Designing a minibinder against cytidine deaminase

A proline, flanked by a leucine and a tyrosine, sits in a surface helix of cytidine deaminase from Pseudoalteromonas. This patch is the site considered here for a 63-residue, two-helix minibinder.

Target: MADTDNKLIPSVLEACKTANGVLNSELQTHIQALLGCSKAQLGQALLPYAASFAQAPISSFLVGAVAYDKHSDHYFLGANLEFSHRALSLVVHAEQAAINNAWLNGAKEITSLDITAAPCGYCRQFMNELSNAKQLKITLPTGETTLTQLLPGDFGPTDLGNQESLFDSAPVAINKVDELSDTLVSHLSQVYAPYTKNIAAAELVMKNGKRFYGRYVENAAYSPSLSPMQSALSQLAMSGEILAEAKLERATLVETKGRENQRAVTEAVISSFNETLKLHYYLIESKQV

Starting binder: SKFDLKNPEDLSKLYQEYFKLAKELLDDSGDDGDDADDRRKKYEEFYKLYTEFVKELKKYRKQ

Here is the predicted structure of the unmutated complex.
């Protein structure tokens, strides 16, 4: 049986790192045995392991979040990511990271979210884009609550005439782009940009061959939106890579032309940790097939 | 702190304290006569343990 001594911590941490914070049912059973916890306790028990992926050079606050999708029976870890010498509005919150990890790894919804404290107003507004926002269970160490209780009189997608949501939106038809990988084009077709139609995705290639992708997540309130490069860098962080030490070979941003675009924020977050890496930038036309 | 966090055995004990307190906070959802001030103090203790554990866990990742 699992030993509660020093070996359990490395085994659980290594399992989370190897899985990029995406925990299937089999891995959950293994972790529960190592931790000696029930399924009901697992989200809270995983919070410090999620937070261990945090990179917070500005605040020094290491925050984790744990999202659950009942349809796949998968847990998704997230942690905050901050960009030195850049605006605080560019940080990726732990809640965003967990939801982003779920979205990029095939979750059908966010059934519940475990966190250490009530989410800030920025994250409450971000969560209000979710397909199940009104049913979302938020579990705190002090008890359970709902987004409806935390964001009464909300402003949301329907206030801007949008009937779609994050996790429940139609893919965008994208013509083949010879310069872009098939995987990047696939991510581009799955972005969530219902308000501006700025279809945007990002690719990171490490010198060791690892690849990370990000998709634009637009918000009805605009400023809580998550840029494609923030989305990709959060995935890199959740793989255990340290941003300041990452050996990147190539960074790519592809987007449709619009009245707002992702290039400047992309350059700002990249240059915070790598001043010599050039951004490969592709501006494309959005076309229906 | 009652733990030497450079000692791996004490790090494991710190996790056990964190997990036990998290479990108590979740299971104690019913009002057992605790006032709001006592619940706030328990949460503050939980957060301190959480933070200490996370910082030591990150050092473990570097090994």
């Amino acid at each position: 049986m699992a030993d509660t001594d020093n070996k359990l911590i490395p085994s659980v941490l290594e399992a989370c790192k190897t899985a990029n914070g995406v925990l299937n049912s089999e891995l959950q059973t293994h972790i529960q045995a190592l931790l000696g916890c029930s399924k009901a306790q697992l989200g809270q028990a995983l919070l410090p392991y999620a937070a261990s992926f945090a990179q917070a050079p500005i605040s020094s606050f290491l925050v984790g979040a744990v999202a659950y999708d009942k349809h796949s029976d998968h847990y998704f870890l997230g942690a905050n990511l901050e960009f030195s010498h850049r605006a605080l509005s560019l940080v990726v919150h732990a809640e965003q990271a967990a939801i982003n990890n779920a979205w990029l790894n095939g979750a059908k919804e966010i059934t519940s979210l475990d966190i250490t404290a009530a989410p800030c107003g920025y994250c409450r507004q971000f969560m209000n884009e979710l397909s199940n926002a009104k049913q979302l269970k938020i579990t705190l160490p002090t008890g359970e609550t709902t987004l409806t209780q935390l964001l009464p009189g909300d402003f949301g997608p329907t206030d801007l005439g949008n009937q779609e949501s994050l996790f429940d939106s139609a893919p965008v038809a994208i013509n083949k782009v010879d310069e872009l990988s098939d995987t990047l084009v696939s991510h581009l077709s799955q972005v969530y940009a219902p308000y501006t139609k700025n279809i945007a995705a990002a690719e990171l290639v490490m010198k060791n061959g690892k690849r990370f992708y990000g998709r634009y997540v637009e918000n009805a309130a605009y400023s809580p939106s998550l840029s494609p490069m923030q989305s990709a860098l959060s995935q890199l962080a959740m793989s255990g890579e340290i941003l300041a030490e990452a050996k990147l070979e190539r960074a790519t941003l592809v987007e449709t032309k619009g009245r707002e675009n992702q290039r400047a924020v992309t350059e700002a977050v990249i240059s915070s940790f790598n001043e010599t890496l050039k951004l490969h930038y592709y501006l494309i036309e959005s076309k229906q097939v | 702190s009652k733990f030497d966090l450079k000692n791996p055995e004490d790090l494991s004990k710190l996790y056990q304290e964190y997990f036990k307190l998290a479990k108590e906070l979740l299971d104690d959802s019913g009002d057992d006569g605790d006032d709001a001030d006592d619940r706030r103090k328990k949460y503050e203790e939980f957060y301190k343990l959480y933070t200490e554990f996370v910082k030591e866990l990150k050092k473990y990742r570097k090994q």

All structures and outcomes here are computed, and no affinity is measured. Each trial is compared with the reference, the best design so far, and mutations are always in the binder.

Trial 1 changes Y to F at position 15, in the first helix, and ranks lower. The ring loses its hydroxyl, but neither design docks reliably, so contacts cannot explain the difference.

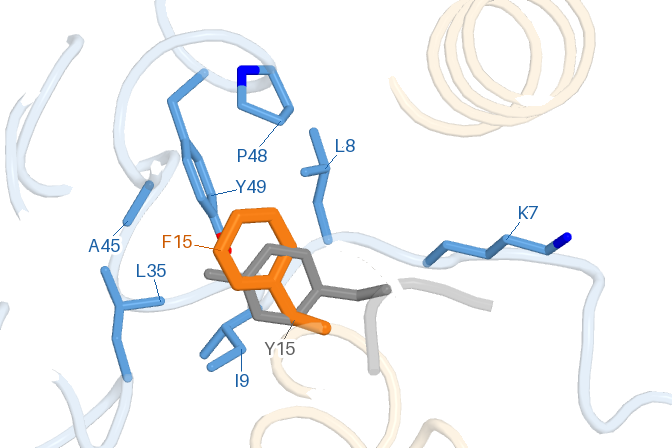
Y to F at position 15 near target I9, A45 and Y49, with the old side chain gray, the new one orange and target residues blue. Throughout, dashed lines are the polar contacts of just the one model drawn; the text counts only contacts that most of the models share.

Trial 2 combines F to I at position 19 with K to P at position 62, and the calculation disfavors it. One aromatic ring is gone and a proline enters the end of the second helix. With placement still uncertain, the cause is unclear.

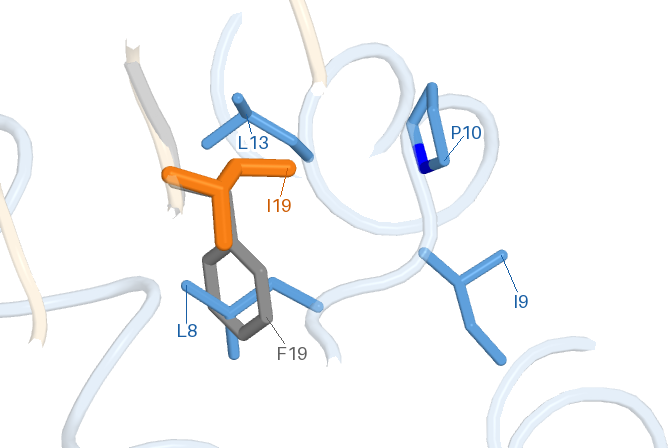
F to I at position 19 near target L8, I9, P10 and L13, with the old binder overlaid on the new pose.

Trial 3, L to D at position 5, gives a large predicted gain and becomes the reference. The binder now takes a defined position, yet the aspartate makes no consistent target contact. The effect may be indirect: an acidic residue can stabilize the start of a helix, and tolerates solvent better than leucine.

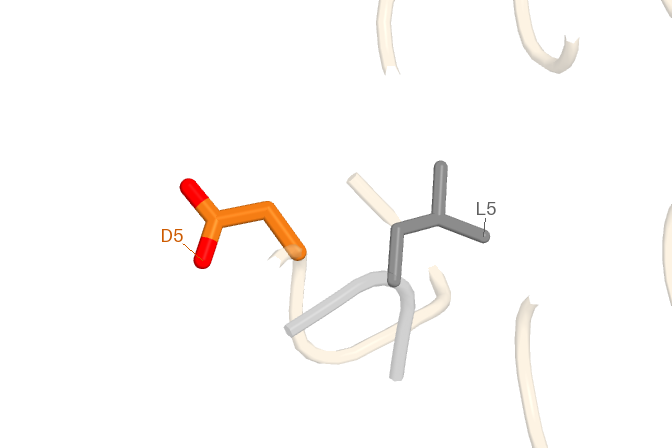
L to D at position 5, with the old binder overlaid on the new pose and no target residue close enough to draw.

Trial 4 pairs Y to E at position 18 with L to P at position 26, and ranks far lower. In the reference, binder Y18 lies against target P48 and hydrogen-bonds to the backbone of target Q44, while binder L26 meets target P141 through packing and a backbone hydrogen bond. The variant has no dependable placement. Glutamate lacks the ring and proline distorts helices, so either could be responsible.

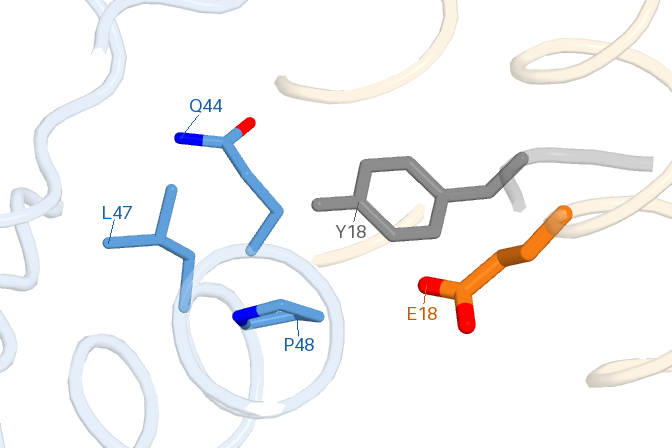
Y to E at position 18 near target Q44, L47 and P48, overlaid on the earlier pose.

Trial 5 joins Y to E at position 18 with R to V at position 61, and is expected to reduce affinity greatly. Binder R61 rests on target S52 and F53 and hydrogen-bonds to their backbones, which short valine probably cannot reach. Docking again becomes uncertain. The shared mutation casts suspicion on position 18 without isolating it.

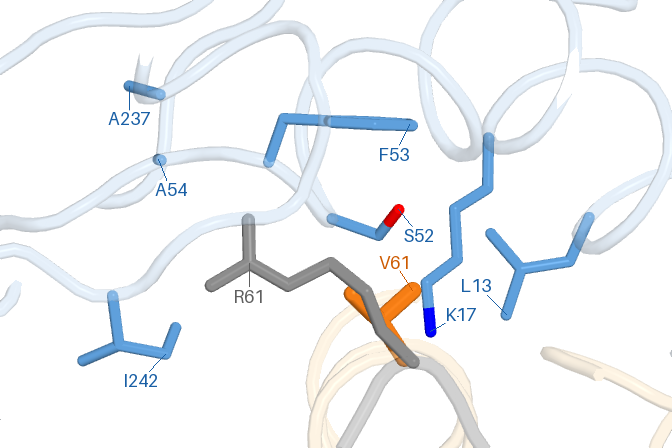
R to V at position 61 near target S52 and F53, overlaid on the earlier pose.

Trial 6 makes F to L at position 53 and R to M at position 61. The calculation favors the pair, which is carried forward. Binder L53 keeps only target P48, where phenylalanine also touched I9 and Y49. Binder M61 gives up the arginine's hydrogen bonds but adds target L13 and K17 to its packing on S52 and F53. A nonpolar chain plausibly suits this patch, though the credit cannot be divided.

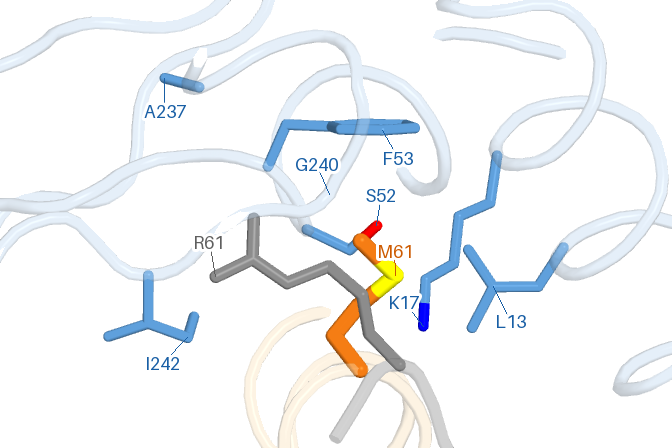
R to M at position 61 near target L13, K17, S52 and F53.

Trial 7, E to Y at position 9 with Y to M at position 50, brings a large predicted loss. Binder E9 touches target N6 in the reference, and binder Y50 spans target L47, P48, A51 and T116. The variant lacks a reliable pose, perhaps because flexible methionine replaces that broad ring poorly.

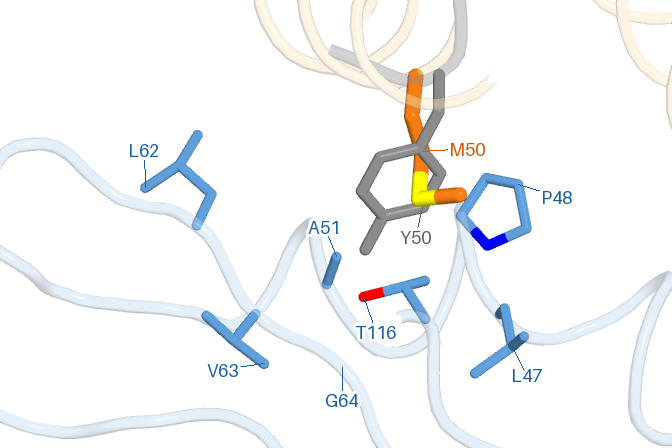
Y to M at position 50 near target L47, P48, A51 and T116, overlaid on the earlier pose.

Trial 8 changes only Y to V at position 50, and ranks far lower. This mutation alone is enough to unsettle the docking. Valine and methionine are both hydrophobic, so the site appears to need the size and flat shape of tyrosine as well.

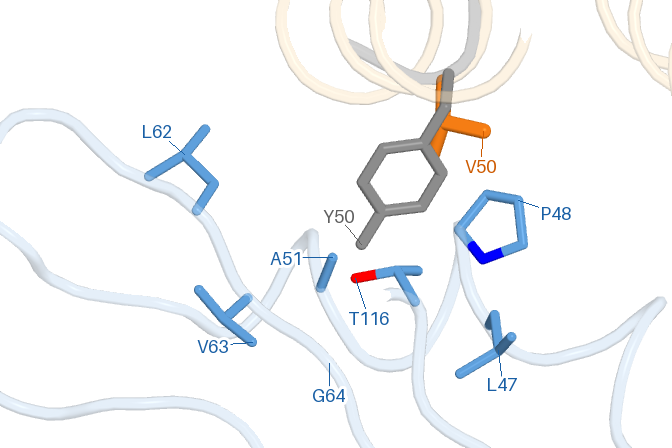
Y to V at position 50 near target L47, P48, A51 and T116, overlaid on the earlier pose.

Trial 9 introduces L to E at position 11 and V to I at position 54, and is expected to hurt considerably. Binder L11 covers target I9 and P10, and binder V54 fits among target P48, A51 and L62. No trustworthy pose remains. A charge on the first nonpolar patch or crowding in the second could explain it.

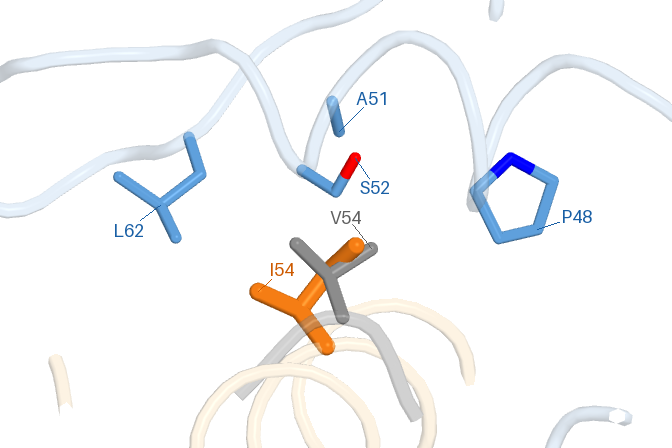
V to I at position 54 near target P48, A51, S52 and L62.

Trial 10 combines F to Y at position 3, Y to F at position 15 and Y to M at position 60. It ranks about level, and the reference stays. Position 3, in a binder loop, has no stable target contact either way. Binder F15 still packs against target I9, L35, A45 and Y49 but loses the hydrogen bond to the A45 backbone. Binder M60 reaches target L13 as well as P10. Small gains and losses may cancel.

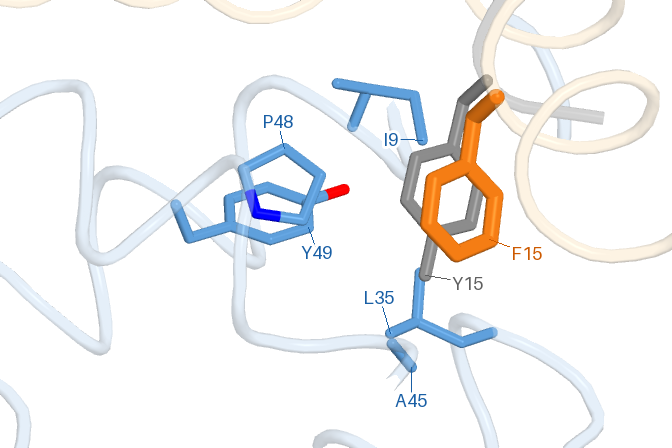
Y to F at position 15 near target I9, L35, A45 and Y49.

Trial 11 makes E to D at position 9, Y to K at position 18 and L to A at position 25, and is strongly disfavored by the calculation. The mutations alter binder side chains that touch target N6, P48 and P141, respectively, and the placement becomes uncertain. Neither charge has fared well at position 18, suggesting that its ring matters, although other mutations always accompany the swap.

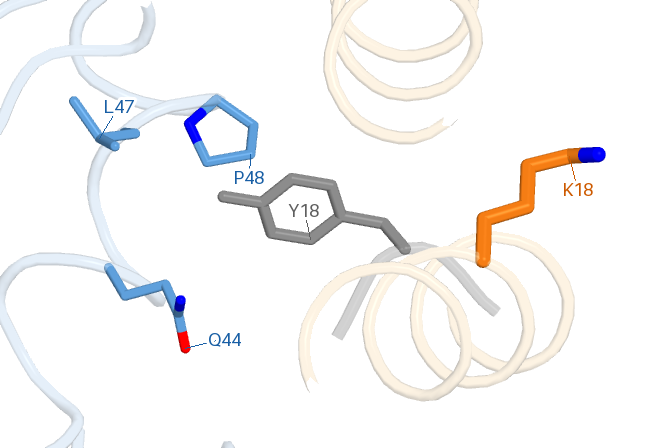
Y to K at position 18 near target Q44, L47 and P48, overlaid on the earlier pose.

Trial 12, L to P at position 25, is a predicted loss. Leucine packs against target P141, whereas proline only grazes P141, T142 and G143. Binder R39 also loses its hydrogen bond to the target T142 backbone. New contacts from binder L26 and K62 apparently do not compensate for the shorter, helix-bending residue.

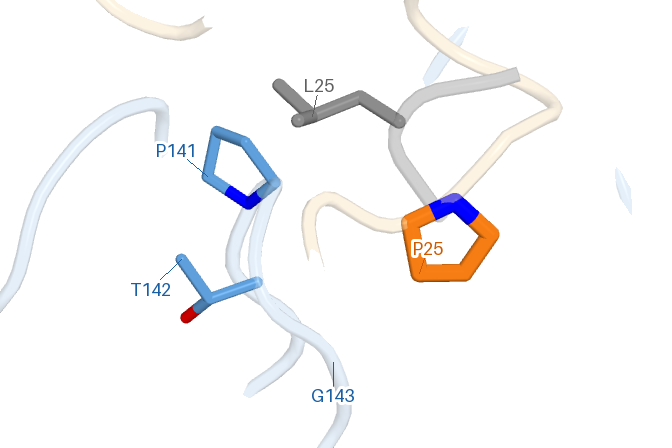
L to P at position 25 near target P141, T142 and G143.

Trial 13 makes P to L at position 8, Y to L at position 60 and M to L at position 61. It is expected to enhance affinity and becomes the reference. Binder L8 adds target P10 to its contact with N6, and binder L60 adds target L13 to P10. Binder L61 keeps target L13, K17 and F53 but leaves S52. Binder D5 now hydrogen-bonds to target N6. Fuller nonpolar coverage is a likely reason, though no single leucine can be credited.

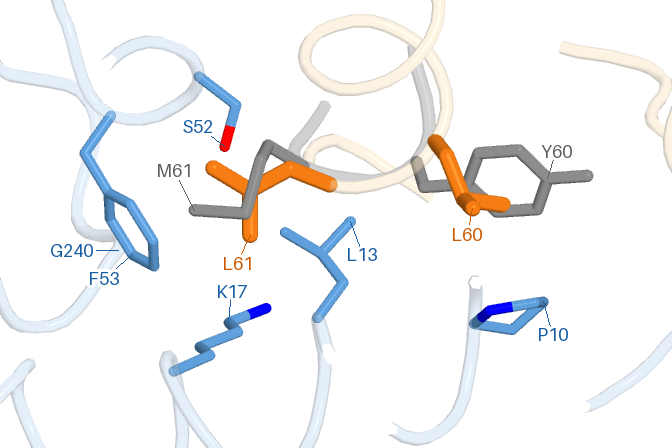
M to L at position 61 and Y to L at position 60 near target P10, L13, K17 and F53.

Trial 14 pairs S to L at position 12 with Y to F at position 15, and ranks far lower. Binder S12 only brushes target D5 and I9, and binder Y15 hydrogen-bonds to the target A45 backbone. The variant cannot be placed with confidence. Since phenylalanine is tolerated in trial 10, crowding by leucine may contribute alongside the missing hydroxyl.

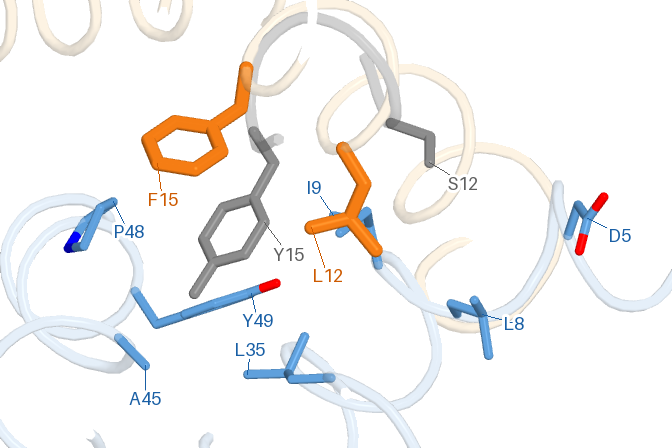
Y to F at position 15 and S to L at position 12 near target D5, I9, A45 and Y49, overlaid on the earlier pose.

The best design comes from trial 13, ranks far above the start and has a confidently predicted interface. It carries D at position 5 and L at positions 8, 53, 60 and 61.

Best binder: SKFDDKNLEDLSKLYQEYFKLAKELLDDSGDDGDDADDRRKKYEEFYKLYTELVKELKKLLKQ

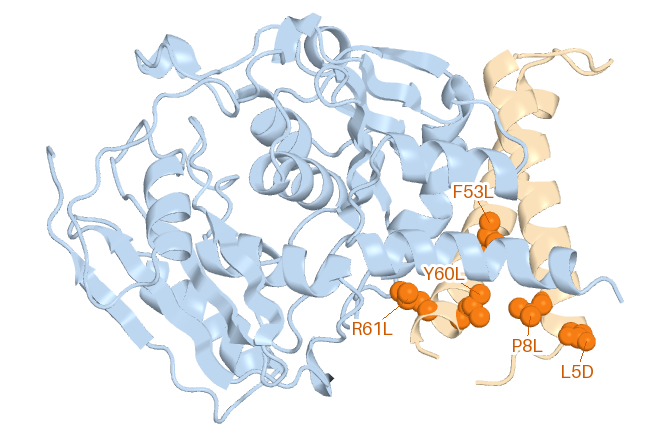
The final complex, with the target pale blue, the binder pale orange and side chains that differ from the start as orange spheres.

The predictions favor a binder that surrounds target P48 with tyrosines at positions 18 and 50 and aliphatic side chains at 53, 54 and 57. The evidence is clearest for Y50. Binder Y15 adds packing and a backbone hydrogen bond, though its hydroxyl is not always required. Leucines at 8, 11, 60 and 61 suit the target surface around I9, P10, L13 and F53, while leucine at 25 covers target P141. At the edge, aspartate is much preferred to leucine at binder position 5.

The calculations argue against smaller side chains at binder position 50 and proline at 25. More tentatively, because those mutations come in combinations, they disfavor charges at 11 or 18, proline at 26 and added bulk at 12 or 54.